# Designing a minibinder for a HolB-like ATPase

The target is a HolB-like ATPase involved in DNA replication.

Target sequence: MCVPMTNSLSNEHRPRRLADYVGGGLAVSLVKALISRNLHSSAGNNVYSAGNMLMWGPPGCGKTTLALLYARSTLCPNRKPGSWEGCGECPVCLGTDTTNIYHYTISSPTEARPHIERFLDIARASPVIVGDREDQYRQFIILDEFQRISPELASLLLEAIEFGPNHTSWILCTMDKQKLMANKVTSQAIERRCLEVPLYNPPIDDMAGRICDIMNIELEAAQALVKLAGSAGRAWSLLERLLLVNTVEDITYDLVYDELAGGATVEGRAAFWSALARSDVRTVRAYIKMWQLDVNGEVIAGLLVEDIINRITGPNPSIERLLADLARWWGNKSYPLEAVLLAHLGTSVVPSVPLLLTRGTGLRWLQ

Starting binder: MDEVQEVFARVAKRVRKNELLEEIIRFLINGEFDPEKLSKSDLKKIYRLLFREFRRALPEGNPDQVVVFFRQLRRFKRFLS

Structure prediction before any mutation:
Amino acid sequence: MCVPMTNSLSNEHRPRRLADYVGGGLAVSLVKALISRNLHSSAGNNVYSAGNMLMWGPPGCGKTTLALLYARSTLCPNRKPGSWEGCGECPVCLGTDTTNIYHYTISSPTEARPHIERFLDIARASPVIVGDREDQYRQFIILDEFQRISPELASLLLEAIEFGPNHTSWILCTMDKQKLMANKVTSQAIERRCLEVPLYNPPIDDMAGRICDIMNIELEAAQALVKLAGSAGRAWSLLERLLLVNTVEDITYDLVYDELAGGATVEGRAAFWSALARSDVRTVRAYIKMWQLDVNGEVIAGLLVEDIINRITGPNPSIERLLADLARWWGNKSYPLEAVLLAHLGTSVVPSVPLLLTRGTGLRWLQ
Amino acid sequence: MDEVQEVFARVAKRVRKNELLEEIIRFLINGEFDPEKLSKSDLKKIYRLLFREFRRALPEGNPDQVVVFFRQLRRFKRFLS
């Protein structure tokens, strides 16, 4: 009964092995290569030598999870030499043995200073000797929310990263790469010694598959959940909310939409696209306002972008202008999504071959 | 070259040990693409790479990059039919 209930479903089901990590793409491939090929070479003086990383991406995209998997997989005593896979079962993989793994989340510059100064001392020292494996002579310092560091502390830390020993791997996680890289000295130091690794929210199907496999809910319900959530962490939180009053067997596609989506169904989006193409301002505005009562604009925009990709087959300058404006809006949300979509009245997402085959009966496979 | 090719160059530099992916990225970056010289399997891999980069670019708010990736996705989708 004393297990902290502060562990959410997201925390409880964090992957214990790299193979269980959802998404990441090239970032995951690089981490596997660093671990398995022992690219942390003391003889080299290239980006790979110390294995330092700058990871950036939206909140909840899995930066900390991948950083911990990198460190834990490297140091797993059951990992075979030349492999990238930790066992997922030992105290290192479970996170209960933290030897040579130092993890700190930056809250404020004042609170961070003594921790950073300690980590600078640790970074210059040799790792604690745990066994005799040369490919595990390494320590990891993981700093979350790195954008919160003061410029003075950042300069000290980046100097230590640039001139530090190759057996110390720094992993810097941030949601705001632009703020961090705006300083030319900072950006040059990072470029010389760190692998720059972008992370994104995982593809909807991949995240849905993992939730489906873990929780044994319908795949279609998991897909709807991820679409409505917009991120892995939010998807687990929304599922947790549904399970307060439902059983796993009750969670269907229709339940997820009825409780969470605010009407952004496949059929609703098809009607929206038809209304947009007809320049039906009233209907377009009604759908946008209705959807935003229950889900944020990023979820709506993501669903509309997926509709575009799945349906467009030829040149469409009107859709390109819409996509450009959606990107601008996404980067700077000082104005509502409604303004973007209303500026593009008359824009059509023309279905390809299926529309010709089903003329007179409507569209049957809008997905 | 444009911003898209610079992004792929940086990615290729970081993923030099993934030989197939690195070669595909290098090909896209250097601009020497001939769909008749690639198998349909290779074209599908290129499409999936471009699709992932498009999905990554949209939340970063760079409209020129998003449009360029979208045009490349549409072009390659035609070769997969």
């Amino acid at each position: 009964m004393c297990v902290p209930m502060t562990n959410s479903l997201s925390n409880e089901h964090r992957p214990r092995r790299l193979a269980d990590y959802v998404g990441g793409g090239l970032a995951v491939s690089l981490v596997k290569a660093l671990i398995s090929r022992n690219l942390h070479s003391s003889a080299g003086n290239n980006v790979y030598s110390a294995g330092n990383m700058l990871m950036w991406g939206p909140p909840g995209c899995g930066k900390t999870t991948l950083a911990l998997l990198y460190a834990r997989s490297t140091l797993c005593p059951n990992r075979k030499p030349g492999s990238w896979e930790g066992c997922g079962e030992c105290p290192v993989c479970l996170g209960t043995d933290t030897t040579n793994i130092y993890h700190y989340t930056i809250s404020s510059p004042t609170e961070a200073r003594p921790h950073i100064e300690r980590f600078l001392d640790i970074a210059r020292a040799s790792p604690v000797i745990v066994g005799d494996r040369e490919d595990q002579y390494r320590q990891f310092i993981i700093l979350d929310e790195f954008q919160r560091i003061s410029p003075e502390l950042a300069s000290l830390l980046l100097e230590a990263i640039e001139f530090g020993p190759n057996h110390t791997s720094w992993i810097l996680c941030t949601m705001d790469k632009q703020k961090l890289m705006a300083n030319k000295v900072t950006s040059q130091a990072i470029e010389r010694r760190c692998l720059e690794v972008p992370l994104y929210n995982p593809p909807i199907d991949d995240m849905a598959g993992r939730i489906c496999d873990i929780m044994n809910i319908e795949l279609e319900a998991a897909q709807a959940l991820v679409k409505l959530a917009g991120s892995a962490g939010r998807a687990w939180s929304l599922l947790e909310r549904l399970l307060l009053v439902n059983t796993v067997e009750d969670i269907t596609y229709d339940l997820v939409y009825d409780e969470l989506a605010g009407g952004a169904t496949v059929e609703g989006r098809a009607a929206f696209w038809s209304a947009l193409a007809r320049s039906d301002v009233r209907t377009v505005r009604a759908y946008i306002k209705m959807w935003q009562l229950d889900v944020n604009g990023e979820v709506i925009a993501g669903l509309l972008v997926e509709d575009i990709i799945n349906r467009i087959t030829g040149p469409n300058p009107s859709i390109e202008r819409l996509l450009a404006d959606l990107a601008r809006w996404w980067g700077n949300k000082s104005y509502p999504l409604e303004a973007v979509l209303l500026a593009h009245l008359g824009t059509s997402v023309v279905p390809s071959v299926p529309l010709l085959l089903t003329r007179g009966t409507g569209l049957r496979w809008l997905q | 070259m444009d911003e898209v090719q610079e992004v792929f160059a940086r990615v290729a530099k970081r993923v030099r040990k993934n030989e197939l992916l690195e070669e595909i990225i290098r090909f896209l970056i250097n601009g020497e693409f001939d769909p008749e010289k690639l198998s349909k399997s290779d074209l599908k891999k290129i499409y999936r790479l471009l699709f992932r980069e498009f999905r990554r670019a949209l939340p970063e708010g760079n409209p020129d990059q998003v449009v360029v990736f979208f045009r490349q996705l549409r072009r390659f989708k035609r070769f997969l039919s």

All structures and outcomes here come from computer prediction, with nothing measured in a laboratory.

## Around target Ala327 and Trp330

Problem 1. How does the starting binder fare with I25H, L58Y and N62T?

Solution. Predicted affinity decreases. In helix 3, binder Leu58 originally rests against target Val305, Ala327 and Trp330, where tyrosine may be too bulky. Loop residue Asn62 only grazes the target, and Ile25 makes no lasting contact. The variant has no reliable placement, so its contacts are unknown.

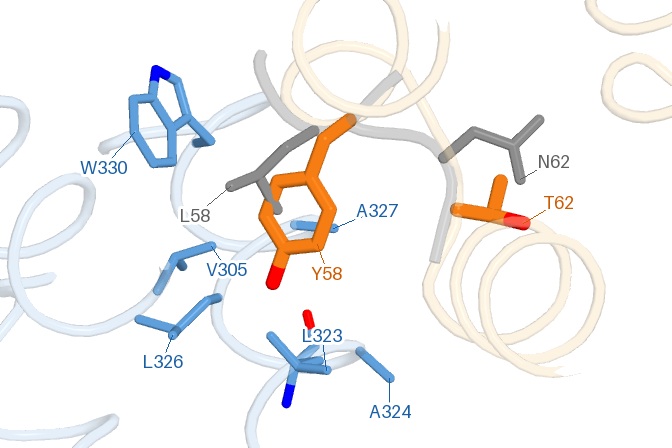
L58Y and N62T are overlaid on the earlier pose near target Val305, Ala327 and Trp330, with old side chains gray, new ones orange and target residues blue. Each close-up shows one of several predicted models, with close polar atoms joined by dashes; the text counts only contacts that most of the models share.

Problem 2. What do P63E, V67R and K77N do in helix 4?

Solution. They are expected to hurt. Binder Pro63 starts against target Ala324 and Arg328, Val67 touches Glu320, and Lys77 hydrogen-bonds to the target's Ile309 backbone. Charged replacements may spoil compact packing, and asparagine may be too short, but the variant's placement is too uncertain to tell.

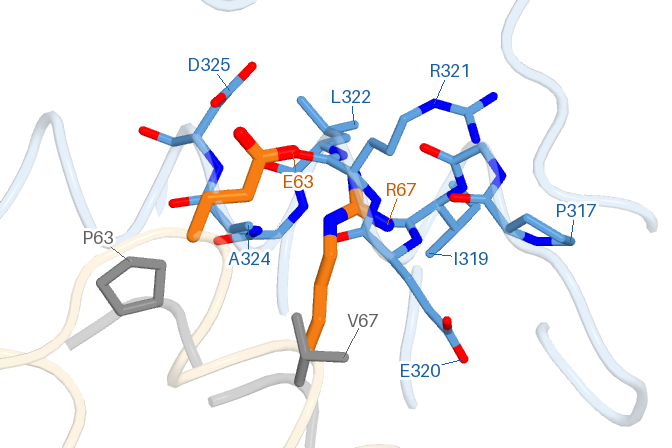
P63E and V67R are overlaid on the earlier pose near target Glu320 and Ala324.

Problem 3. What follows from R16K, L58V and R78Q?

Solution. The variant comes out behind in the prediction, without a dependable pose. Binder Arg16 and Arg78 have little or no contact to lose. Suspicion falls on valine, which is shorter than Leu58 and less suited to a helix.

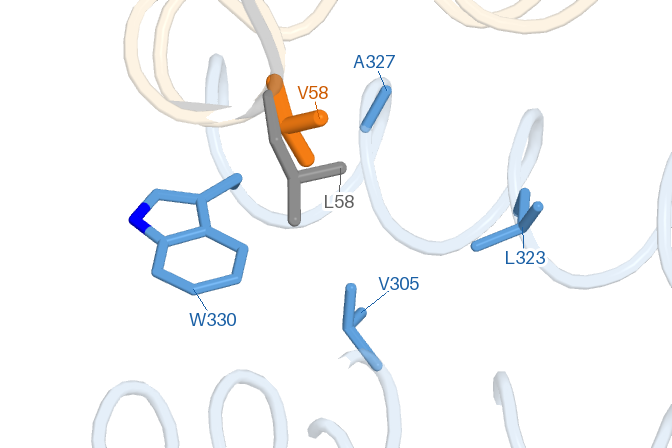
L58V is overlaid on the earlier pose beside target Val305, Ala327 and Trp330.

## Along target Glu306 to Glu320

Problem 4. How do R74N and K77Y change the prediction?

Solution. The result is a predicted loss, with no convincing complex. Binder Arg74 lies along the target's Thr313–Pro315 loop and forms a salt bridge with Glu320. Small, polar asparagine probably covers that loop poorly, while tyrosine removes Lys77's hydrogen-bonding amine.

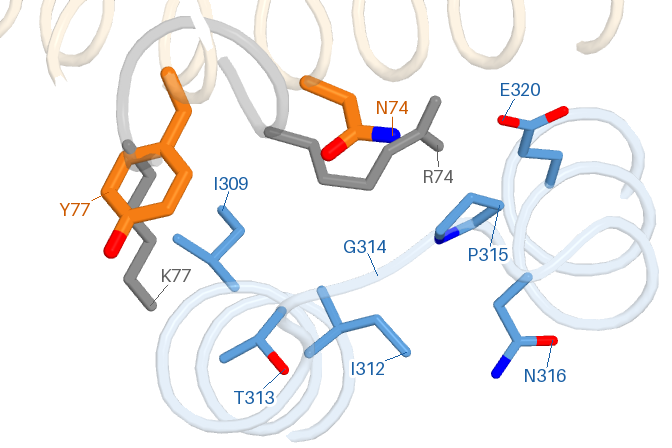
R74N and K77Y are overlaid on the earlier pose near target Ile309, Pro315 and Glu320.

Problem 5. What is the effect of L21M with R71H?

Solution. By the model, binding is less likely, and the pose is unresolved. Binder Leu21 makes no lasting contact, but Arg71 in helix 4 forms a salt bridge with target Glu320. Histidine, shorter and mostly uncharged, is probably a poor stand-in.

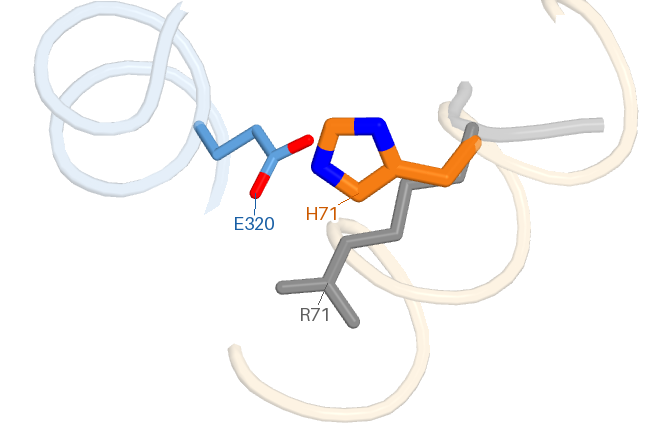
R71H is overlaid on the earlier pose beside target Glu320.

Problem 6. How does the binder respond to R55T and R71F?

Solution. Predicted affinity falls. Binder Arg55 in helix 3 pairs with target Glu306, as Arg71 does with Glu320. Neither replacement can form a salt bridge, which may explain why no trustworthy pose emerges.

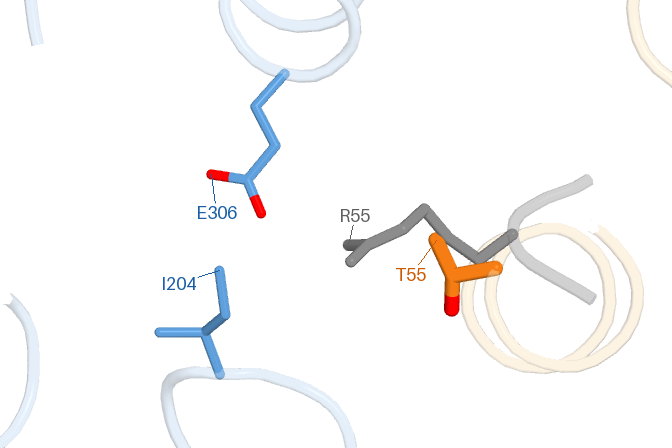
R55T is overlaid on the earlier pose near target Ile204 and Glu306.

Problem 7. What happens with E60V and R78T?

Solution. The pair is expected to hurt and yields no reliable placement. Binder Glu60 has no lasting target contact and Arg78 only brushes target Thr313, so the contacts do not explain this result.

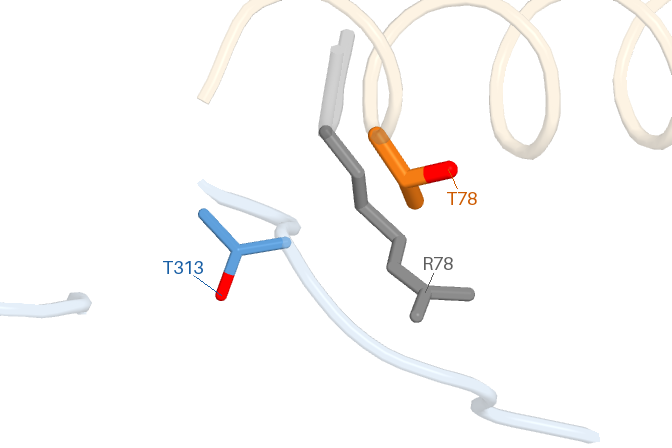
R78T is overlaid on the earlier pose beside target Thr313.

Problem 8. Where do I25K, R55M and P63Y leave the design?

Solution. It falls behind in the prediction, with an uncertain pose, so the starting binder remains the running best. Methionine cannot keep Arg55's salt bridge to target Glu306, and tyrosine may crowd target Ala324 and Arg328. Lysine at 25 could disturb the binder's own fold.

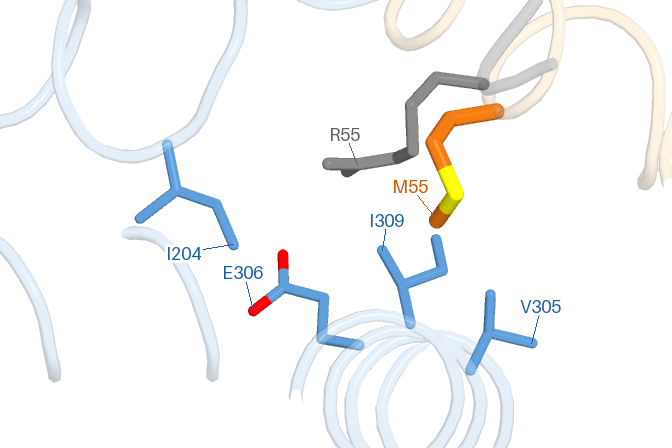
R55M is overlaid on the earlier pose near target Val305, Glu306 and Ile309.

Problem 9. What comes of F51Y and R74L?

Solution. Predicted affinity increases greatly, and this variant becomes the running best. In helix 3, binder Tyr51 keeps phenylalanine's contact with target Ile309 and adds Leu363. Leu74 gives up the Glu320 salt bridge but covers target Ile312 as well as Thr313–Pro315. Given round 4, this loop seems to prefer nonpolar packing. The pose also shifts, taking binder Leu58 off target Ala327, and neither substitution can claim the gain alone.

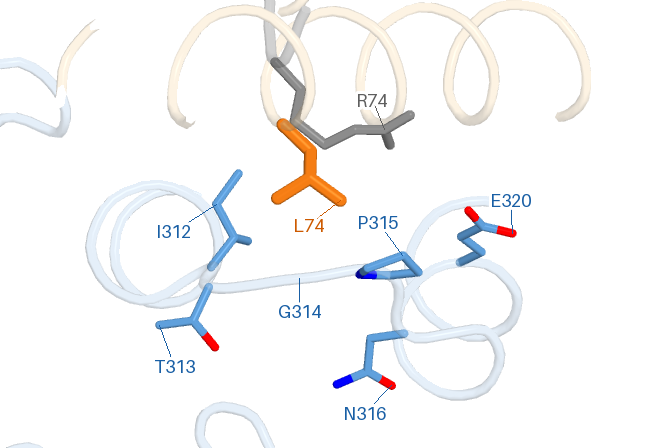
R74L is shown with target Ile312, Thr313, Gly314, Pro315 and Glu320.

## The patch beside target Val305

Problem 10. How do R55N and L58Y affect this running best?

Solution. They bring a large predicted loss and no credible pose. Binder Arg55 now only skims target Gly302 and Glu306, whereas Leu58 sits against Val305 and Trp330. As in round 1, tyrosine may not fit, though it is never tested alone.

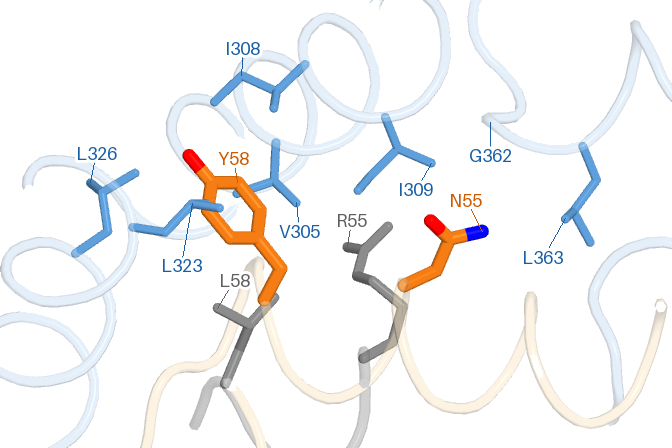
L58Y and R55N are overlaid on the earlier pose near target Val305, Leu323 and Leu326.

Problem 11. What do R10M, L58M and L73Q achieve?

Solution. Predicted affinity is about unchanged, and they are not kept. Flexible Met58 retains target Val305 and Trp330 while adding Leu323, Leu326, Ala327 and Trp365. Binder position 10 stays out of contact, and 73 still grazes target Ile309. Elsewhere, binder Phe54 and Arg55 gain packing, but Phe70 loses some and Lys77 loses a backbone hydrogen bond, perhaps offsetting the additions.

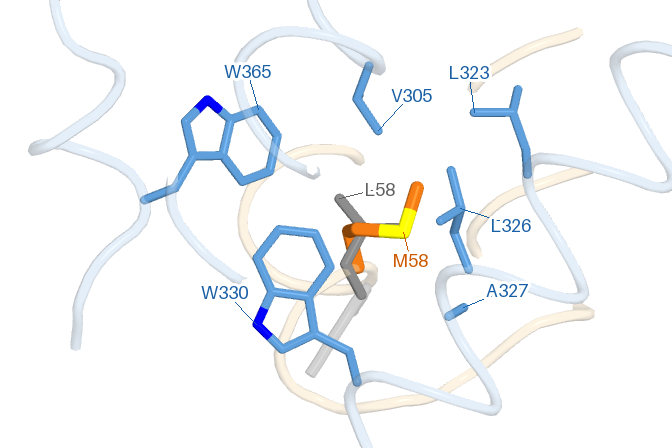
L58M is shown with target Val305, Leu326, Trp330 and Trp365.

Problem 12. And L58M together with L74V?

Solution. The prediction is essentially level, so the running best stands. Binder Met58 keeps target Trp330 and trades Val305 for Leu326 and Ala327. Val74 lets go of target Thr313 but holds Ile312, Gly314 and Pro315, suggesting that a smaller nonpolar side chain suffices.

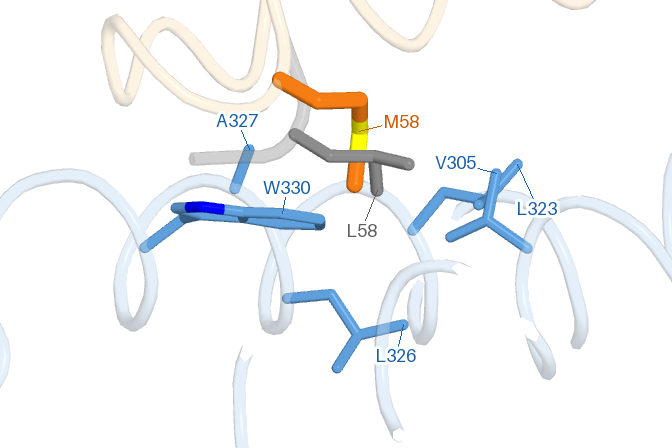
L58M is shown with target Leu326, Ala327 and Trp330.

## The target's C-terminal end and the Leu323 helix

Problem 13. What is the outcome of K44R, Y47E and R56E in helix 3?

Solution. The model finds this variant far less likely to bind. Binder Tyr47 packs against target Trp365 and Leu366, while Lys44 and Arg56 only brush Leu366 and Tyr200, respectively. None of the replacements holds a contact. The pose shifts, and although binder Phe54 and Leu58 gain packing, Lys77 loses its hydrogen bonds to the target backbone. Trading a ring for a carboxylate beside hydrophobic residues is the likeliest cause.

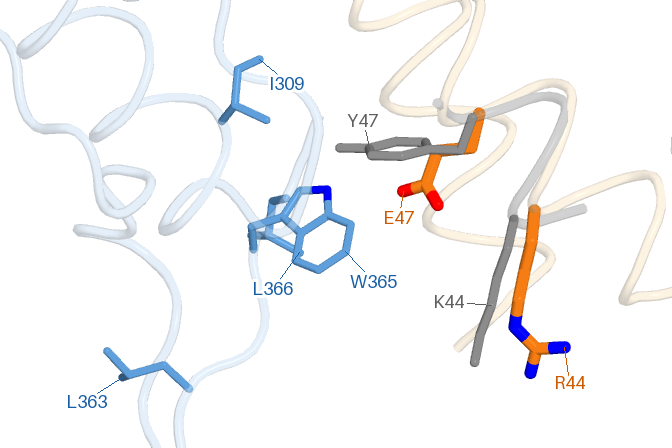
Y47E and K44R are shown near target Trp365 and Leu366.

Problem 14. How do F54L, F70Y and L74V perform together?

Solution. They come out ahead in the prediction and form the new running best. Binder Leu54 only grazes target Val305 and Ile309, where phenylalanine packs. In helix 4, Tyr70 releases target Ile308 and Ile309 but keeps Ile312, Ile319, Glu320 and Leu323, and Val74 drops Thr313.

In the shifted pose, binder Leu58 gains target Leu326 and Ala327, and Pro63 gains Ala327. Binder Val66 loses Ala327, and Lys77 loses its hydrogen bonds to the Ile309 and Asn310 backbone. Since the substituted residues all lose contact, better overall seating may explain the gain.

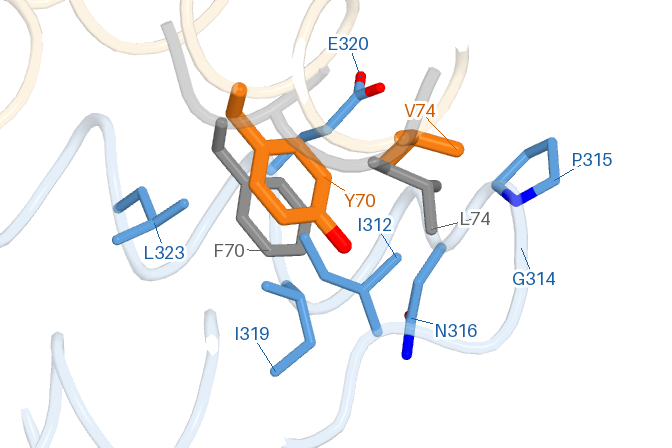
F70Y and L74V are shown near target Ile312, Pro315, Glu320 and Leu323, with the old binder overlaid on the new pose.

Problem 15. What do R14E and L58M do on this background?

Solution. Binding is predicted to stay much the same, and neither is kept. Binder loop position 14 makes no lasting contact either way. The pose moves and Met58 adds target Leu323 and Trp365, yet wider contact again brings no predicted benefit.

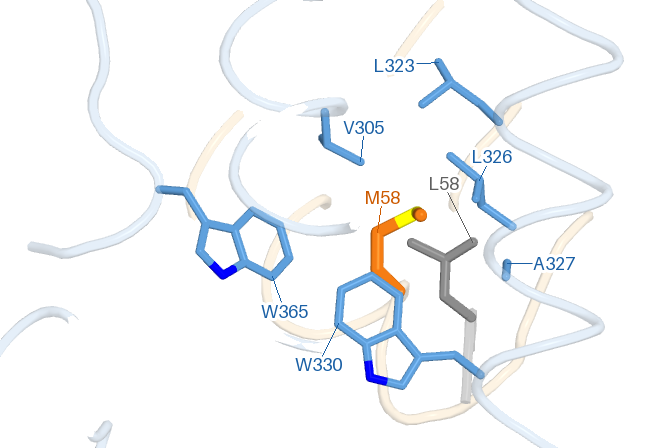
L58M is shown with target Leu323, Trp330 and Trp365.

Problem 16. What results from Y47F, L58M and L73Q?

Solution. Predicted affinity decreases. Binder Phe47 keeps target Leu366 but exchanges Trp365 for Ile309, Met58 loses Val305, and Gln73 touches Ile309 as leucine does. The pose shifts, separating binder Pro63 from target Ala327. L58M and L73Q appear tolerated in round 11, so the missing hydroxyl at 47 is suspect, though the background differs.

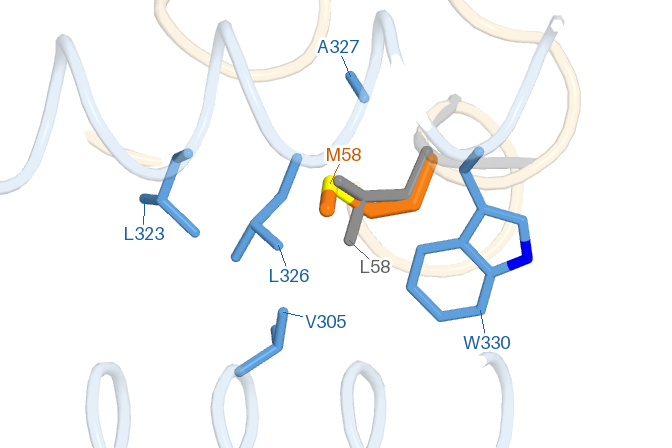
L58M is shown with target Val305, Leu326, Ala327 and Trp330.

## The whole interface

The overall best comes from round 14 and carries F51Y, F54L, F70Y and R74V. It is far ahead of the start in the prediction, with a confidently modelled interface.

Final binder: MDEVQEVFARVAKRVRKNELLEEIIRFLINGEFDPEKLSKSDLKKIYRLLYRELRRALPEGNPDQVVVFYRQLVRFKRFLS

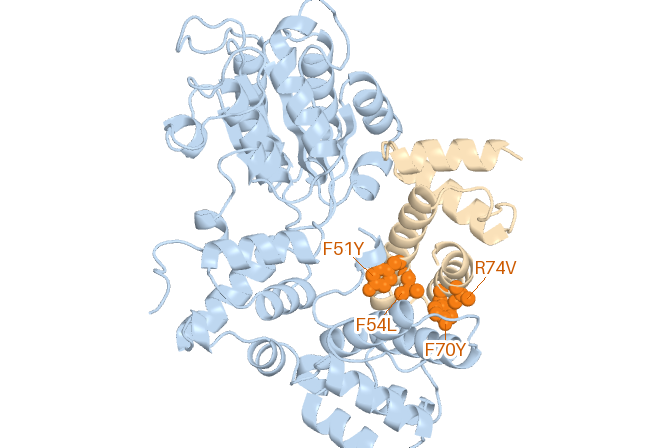
The final complex has the target in pale blue and the binder in pale orange, with side chains changed from the start as orange spheres.

The predictions favor largely hydrophobic packing from binder helices 3 and 4. In helix 3, they favor Tyr47 against target Trp365 and Leu366, Tyr51 against Ile309 and Leu363, and leucine or methionine at 58 beside Trp330. Binder Arg48 adds hydrogen bonds to the backbone at the target's C-terminal end.

In helix 4, they favor compact Pro63 beside target Ala324, an aromatic ring at 70 against Ile312, Ile319 and Leu323, and leucine or valine at 74 over the Ile312–Pro315 loop. Binder Arg71 supplies the salt bridge to target Glu320.

Because every round combines substitutions, the cautions are inferences. The predictions disfavor designs that replace Tyr47, Pro63 or Arg71, put tyrosine or valine at 58, or place a short polar side chain at 74.